Student: What surface does the binder cover on this target, a bacterial CULT domain-containing protein?

Target: MRVCRHGIARQQWCLDGAAAERGSADAAAARERGARERPRALLCAACRQRVTATNARVERGGQHEHLCTNPHGFAYHIGCFAAAPGCVAAGAAERGFSWFPGYAWQIAVCRGCWAHLGWRFGAGGDRFHGLILNRLVEEEGPGDSAGD

Starting binder: QELAVLQEVVREIKEFKDRLYEDARRKGLSREEIKERFRRFREYQRRKYGKKAEILLKYIEEMFF

The two are predicted to dock like this:
Amino acid sequence: MRVCRHGIARQQWCLDGAAAERGSADAAAARERGARERPRALLCAACRQRVTATNARVERGGQHEHLCTNPHGFAYHIGCFAAAPGCVAAGAAERGFSWFPGYAWQIAVCRGCWAHLGWRFGAGGDRFHGLILNRLVEEEGPGDSAGD
Amino acid sequence: QELAVLQEVVREIKEFKDRLYEDARRKGLSREEIKERFRRFREYQRRKYGKKAEILLKYIEEMFF
Repeated sequence: MRVCRHGIARQQWCLDGAAAERGSADAAAARERGARERPRALLCAACRQRVTATNARVERGGQHEHLCTNPHGFAYHIGCFAAAPGCVAAGAAERGFSWFPGYAWQIAVCRGCWAHLGWRFGAGGDRFHGLILNRLVEEEGPGDSAGD
Repeated sequence: QELAVLQEVVREIKEFKDRLYEDARRKGLSREEIKERFRRFREYQRRKYGKKAEILLKYIEEMFF
């Protein structure tokens, strides 16, 4: 029947376990919602400028992650973020070839080093960043240290 | 202030790209002529705006659809 494999179907790409909330799954999780995970910074891979954080992830176009190709043939694996304070949007807002219908886009670069990190999308009062995930690195969390 | 510089750099890069593509289509520029135009533009940008502008030029075909 339908489903599934819809290309970048959101269920496949949001299966990091904690990303999508299924009602049922977690009766368990519901009872302990208090054990929240600490957000981690997502840093520019080139200069380690703090760009955004794991708690800024959002879904747009039905999912958080997208595999997109620009008209010049470059492919990007992007994630959607509600805010990216370490980016600066630059250039005129443009609508041509937008991957998100109804959204204009501007380039988004690292505030620290001007590396190209993605695009800022806007439509009406809604804005989000589509950031190229392999140009970000997640900071090391405190619980990752080997010493328990 | 640094944001204003970034906006001007981005505008100049887009204008350079648009003019280069138009000239290449209309005049049939050779590969060497295109490389020389990039080399001169990169030097101009570096002199006028410093090293960060060169970083943006690496992405000239990616940033603009």

Tutor: It covers a patch of strands and loops. Binder helix 1 lies over the target's V88, A90, I107, V109 and W114, while helix 3 runs from W114 past H116 toward F74. The structures and binding outcomes are all computed estimates, with nothing measured. Each mutant is compared with the parent sequence, the best design so far.

Student: Do Q7V and V9Y leave the binder's affinity intact?

Tutor: No, predicted affinity drops sharply. In helix 1, Q7 hydrogen-bonds to the target backbone at A89 and G91, which valine's side chain cannot do, and V9 grazes the target's W114, where tyrosine may crowd. The mutant has no reliable placement, so these remain guesses.

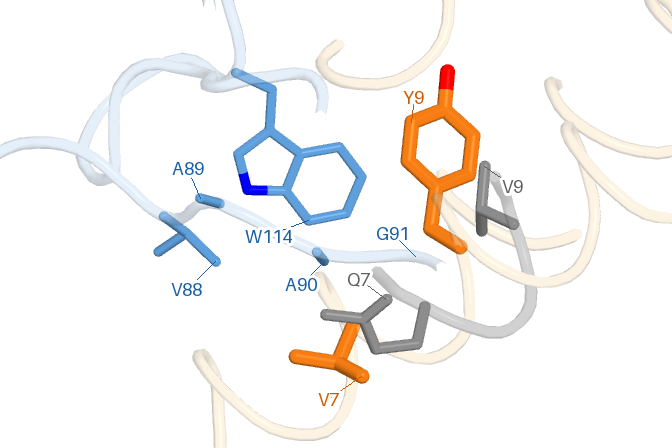
Q7V and V9Y near target A89, G91 and W114, with old side chains gray, new ones orange and target residues blue. Dashes in these pictures mark polar contacts in a single prediction; the text counts only contacts that most of the models share.

Student: How does Y21W, I55W, L56E and M63A compare with the parent sequence?

Tutor: It falls short in predicted affinity. W55 reaches the target's I107 and V109, and A63 keeps methionine's contacts, but W21 finds no lasting partner and E56 gives up leucine's packing on the target's W114. Putting a charge on that greasy face may be the cost.

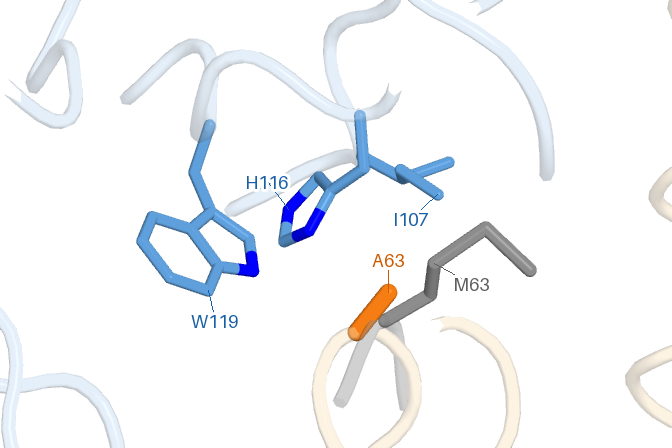
M63A beside target I107, H116 and W119.

Student: How would you describe the impact of V10F and M63A?

Tutor: Positive, by prediction, so this becomes the parent sequence. F10 covers the target's A90 and I107 as valine does, probably more fully. The binder shifts: A63 leaves the target's I107 and H116 for F74 and a backbone hydrogen bond to N70. Binder E2 and Y21 gain hydrogen bonds to target W114 and H72, while Q7 loses its own. Neither edit can take sole credit.

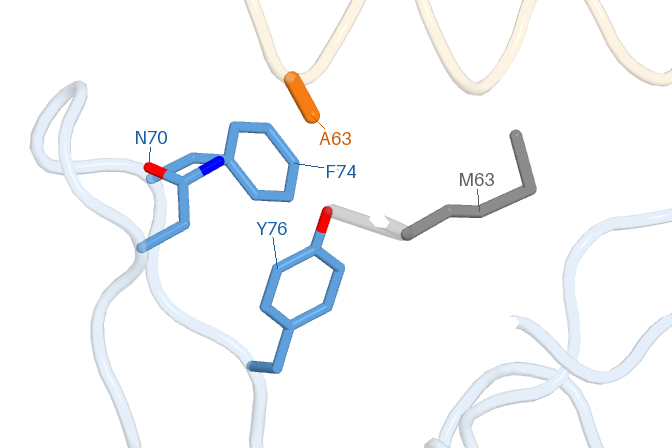
M63A near target N70, F74 and Y76, with the old binder laid onto the new pose.

Student: Does affinity survive L6Q, F10I, Y21F and A53L?

Tutor: No, the predicted loss is large, and the binder has no dependable position. L6 nestles among the target's V88, A90, V109 and W114, a poor setting for polar glutamine. Isoleucine shrinks position 10, F21 lacks the hydroxyl that likely bonds to target H72, and L53 adds bulk beside target W114. Any could contribute.

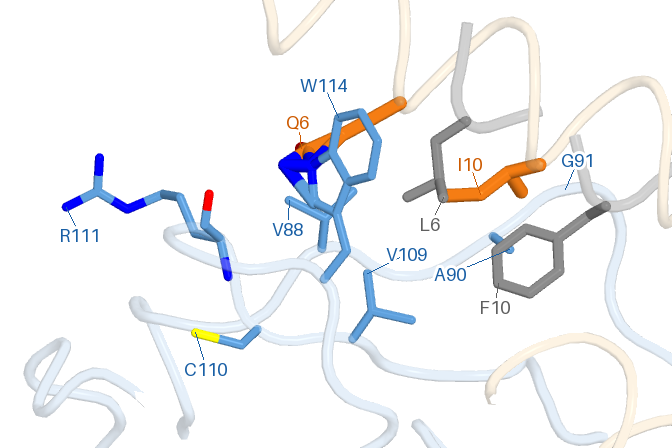
L6Q and F10I near target V88, A90, V109 and W114.

Student: Where does A53I with L56K stand against the parent sequence?

Tutor: Far below it in predicted binding, with no trustworthy pose. In helix 3, L56 rests on the target's V109, so lysine may bury a charge there. Isoleucine could also be too large where A53 just brushes the target's W114.

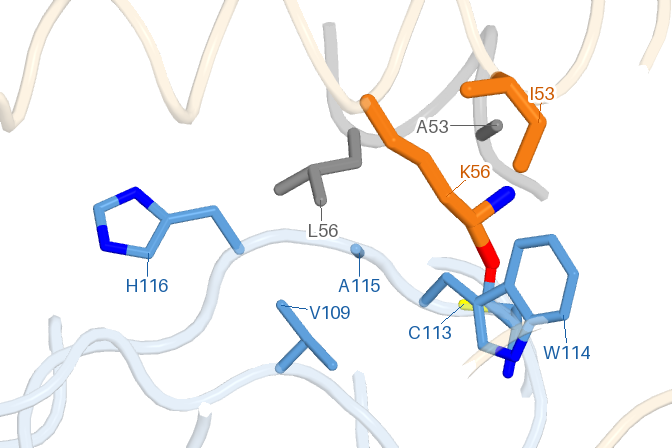
L56K and A53I near target V109 and W114.

Student: What effect do L3Y and I60L have?

Tutor: Most likely a favorable one in the model, and both carry forward. Each replaces a glancing contact with real packing: Y3 on the target's V88 and A90, and L60 on its I107 and H116. A broad ring and a differently branched chain may simply reach better. Binder K14 also gains a salt bridge to target E94, while E62 loses one to target R135.

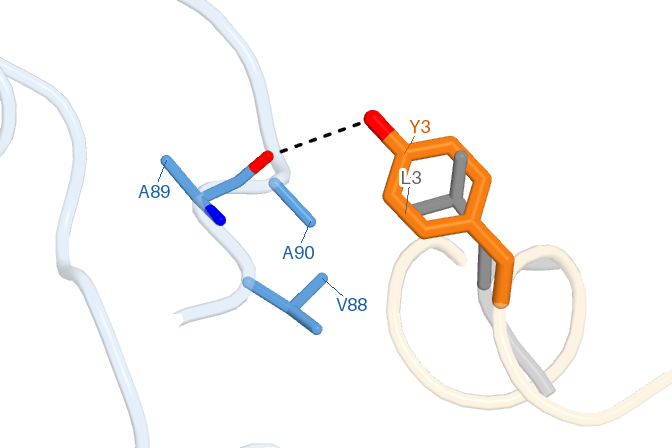
L3Y beside target V88, A89 and A90.

Student: Is affinity preserved with A53R and L60Y?

Tutor: No, it is predicted to fall steeply, with no convincing placement. A53 now sits against the target's W114, and L60 against its I107 and H116. Both replacements are bigger and more polar, so crowding is plausible.

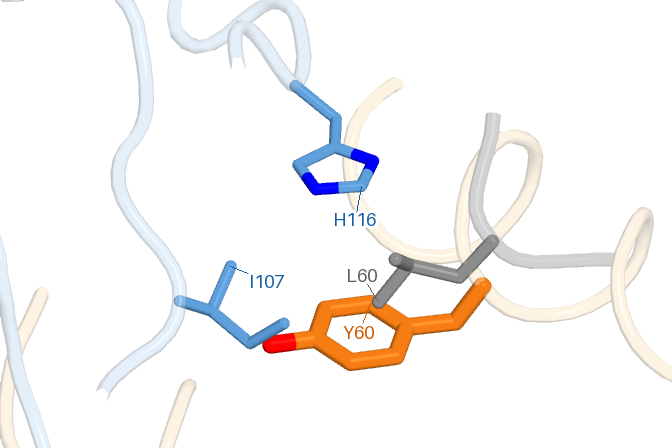
L60Y beside target I107 and H116.

Student: How does the mutant with L6M, Q7F, F10I and E62Y compare?

Tutor: It is expected to bind far more weakly. F7 packs on the target's V88 and A90, and Y62 adds backbone hydrogen bonds to its N70 and Y76. However, M6 loses target A90, while I10 hardly reaches it and leaves I107. Thinner coverage of that hydrophobic patch may outweigh the gains.

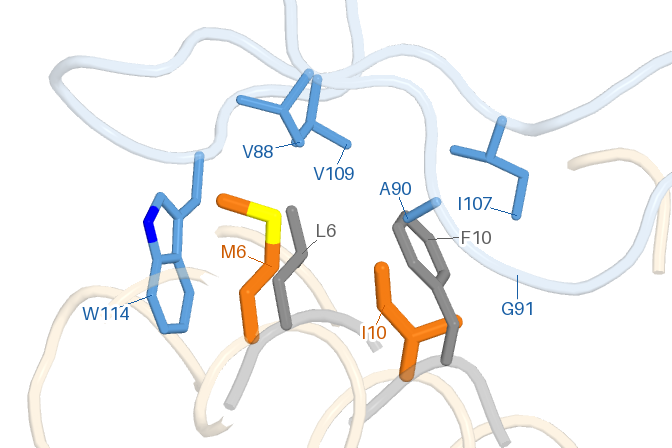
L6M and F10I near target V88, A90, I107 and V109.

Student: What is the impact of E2D and F64P?

Tutor: Negative, the prediction suggests. The shorter D2 only skims the target's W114, and P64 gives up phenylalanine's packing on its H72. Binder Y21 and K14 also lose their partners, although Q7 regains its hydrogen bonds. Proline may disturb the end of helix 3.

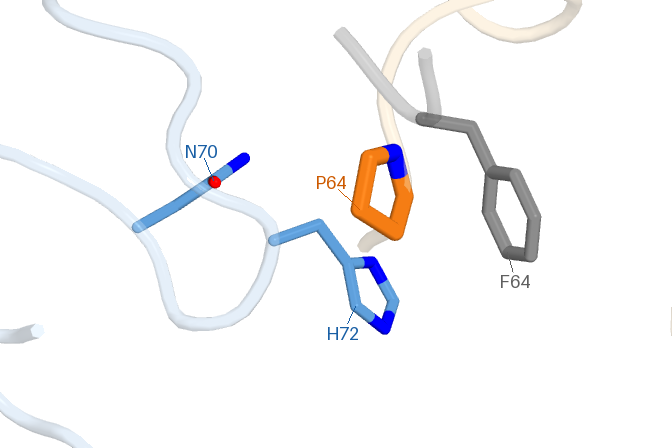
F64P beside target N70 and H72.

Student: Do V5R, I55N, E62P and F65L leave affinity intact?

Tutor: Predicted affinity actually increases, making this the parent sequence. R5 lies on the target's W114, which valine only grazes, and arginine suits an aromatic face. N55 turns a faint contact into a hydrogen bond to the target's C113 backbone. P62 keeps the packing on target F74, and position 65, in the tail, remains unengaged. Binder Q7 also bonds to target A89 and G91, though A53, L56 and F64 lose packing. No single edit is isolated.

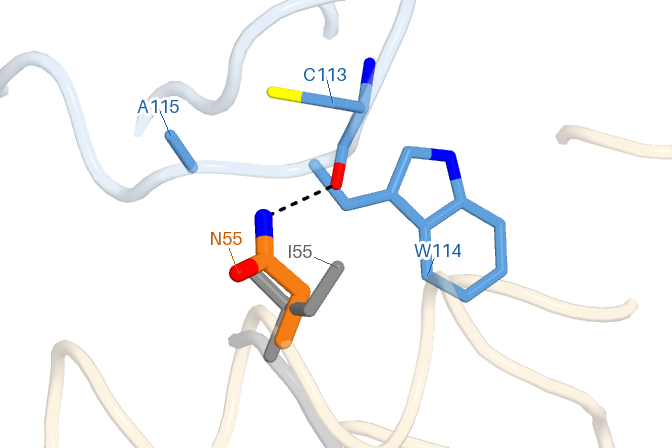
I55N beside target C113, W114 and A115.

Student: How do Y3S and K17Y measure up?

Tutor: They fall far short in modelled affinity. Serine scarcely reaches the target's V88, which Y3 covers, and binder A63 slips off target F74. Neither residue at 17 holds a lasting contact, so losing the ring at 3 is the likelier cause.

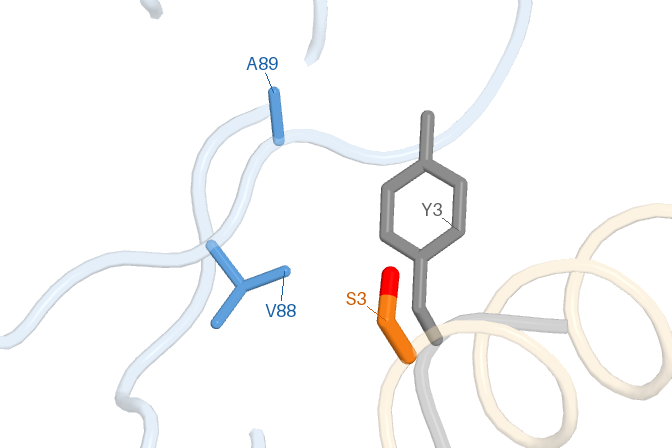
Y3S beside target V88 and A89.

Student: How would you describe the effect of Y3F and L6I?

Tutor: Unfavorable, according to the model. F3 still packs on the target's V88, but I6 keeps only V109 and W114, losing V88 and A90. Leucine's shape seems to matter, though the missing hydroxyl at 3 could too.

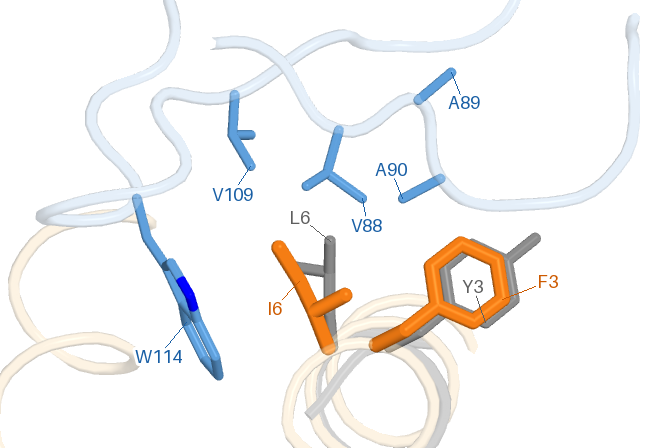
L6I and Y3F near target V88, A90, V109 and W114.

Student: Does affinity hold with E2D and Y59S?

Tutor: Yes, it is predicted to stay about the same, and the parent sequence is kept. D2 loses glutamate's hydrogen bond to the target's W114. S59 gives up tyrosine's packing on target R135, but still touches A115 and H116 and adds hydrogen bonds involving H116 and R135. Either both positions are tolerant or the effects cancel.

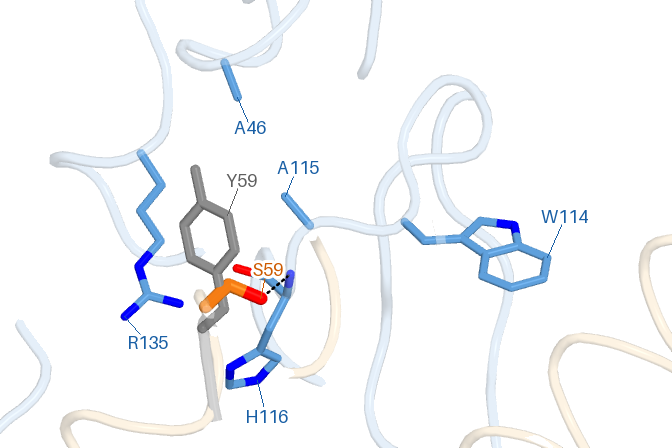
Y59S beside target A115, H116 and R135.

Student: How does R5M with K52E compare?

Tutor: Its expected affinity is far lower. M5 still packs on the target's W114, and E52 on its C113 and W114, but lysine's hydrogen bond to the G112 backbone disappears. Glutamate cannot donate to a backbone carbonyl, which may explain part of this. Binder E2 and Q7 lose contacts too.

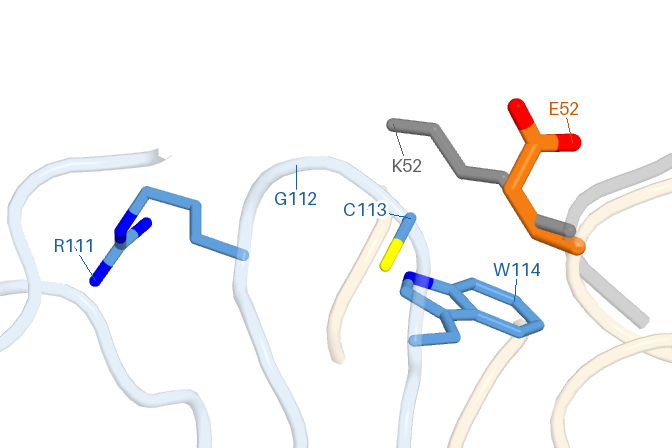
K52E beside target G112, C113 and W114.

Student: What do E2Y, L6E, Y21F and A53L do to binding?

Tutor: They are predicted to harm it badly, leaving no credible pose. E6 would put a charge into the target's hydrophobic patch around V88 and V109, the most obvious suspect. Y2 and L53 also add bulk near its W114, and F21 removes the hydroxyl near its H72.

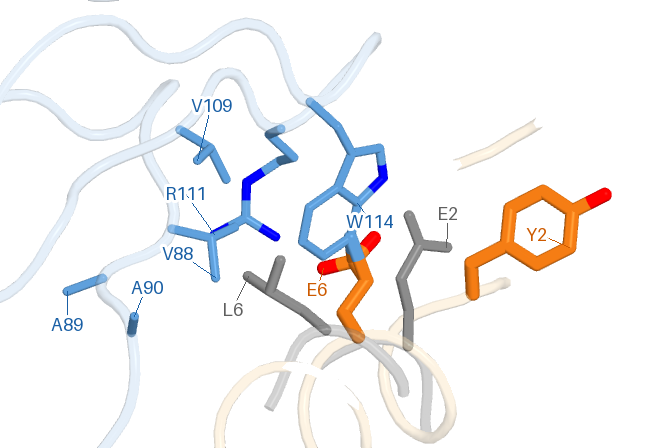
L6E and E2Y near target V88, V109 and W114.

Student: Is affinity intact after Q7L, K14L, Y21F and K52R?

Tutor: No, the computed drop is large. L7 keeps packing on the target's A90 but loses the bonds to A89 and G91. L14 forfeits the salt bridge to target E94, and F21 leaves target H72. R52, though still positive, misses the target's G112 backbone. These polar losses probably add up.

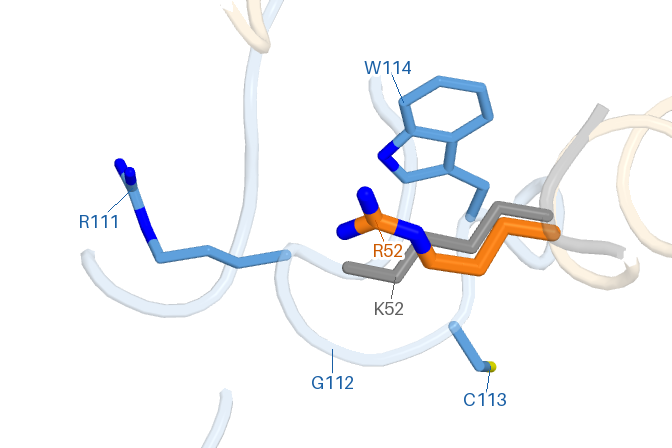
K52R beside target G112, C113 and W114.

Student: Which design comes out best overall?

Tutor: The one carrying L3Y, V5R, V10F, I55N, I60L, E62P, M63A and F65L. Its modelled interface is confident, and it is predicted to bind far better than the start.

Final binder: QEYARLQEVFREIKEFKDRLYEDARRKGLSREEIKERFRRFREYQRRKYGKKAENLLKYLEPAFL

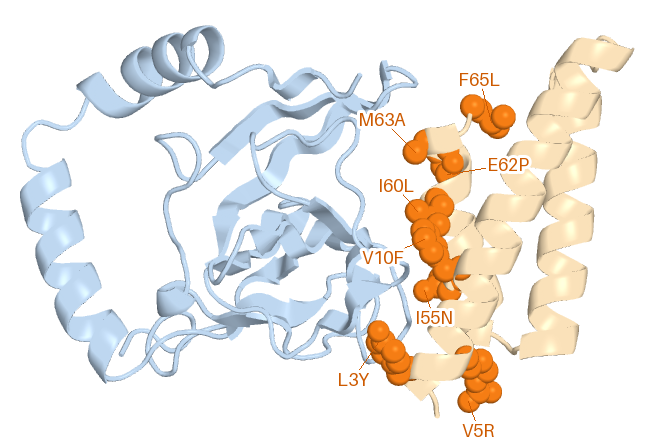
The whole final complex, with the target pale blue, the binder pale orange and side chains that differ from the start as orange spheres.

Student: What does this target want from a binder?

Tutor: The predictions favor a hydrophobic center on helix 1: tyrosine at 3, leucine at 6 and phenylalanine at 10, covering the target's V88, A90, V109 and I107. On helix 3, they favor leucine at 60 against target H116, and alanine at 63 beside target F74.

Around that center, they favor binder R5 on target W114, and polar partners for the target's edges: Q7 for the A89 and G91 backbone, K52 for the G112 backbone, N55 for the C113 backbone, K14 for E94 and Y21 for H72. Binder positions 2 and 59 look more forgiving.

They disfavor replacing L6, shrinking 3 or 10, placing charge at 56, enlarging 53 or 60, and stripping away those polar contacts. Because the edits come in groups, each preference is an inference.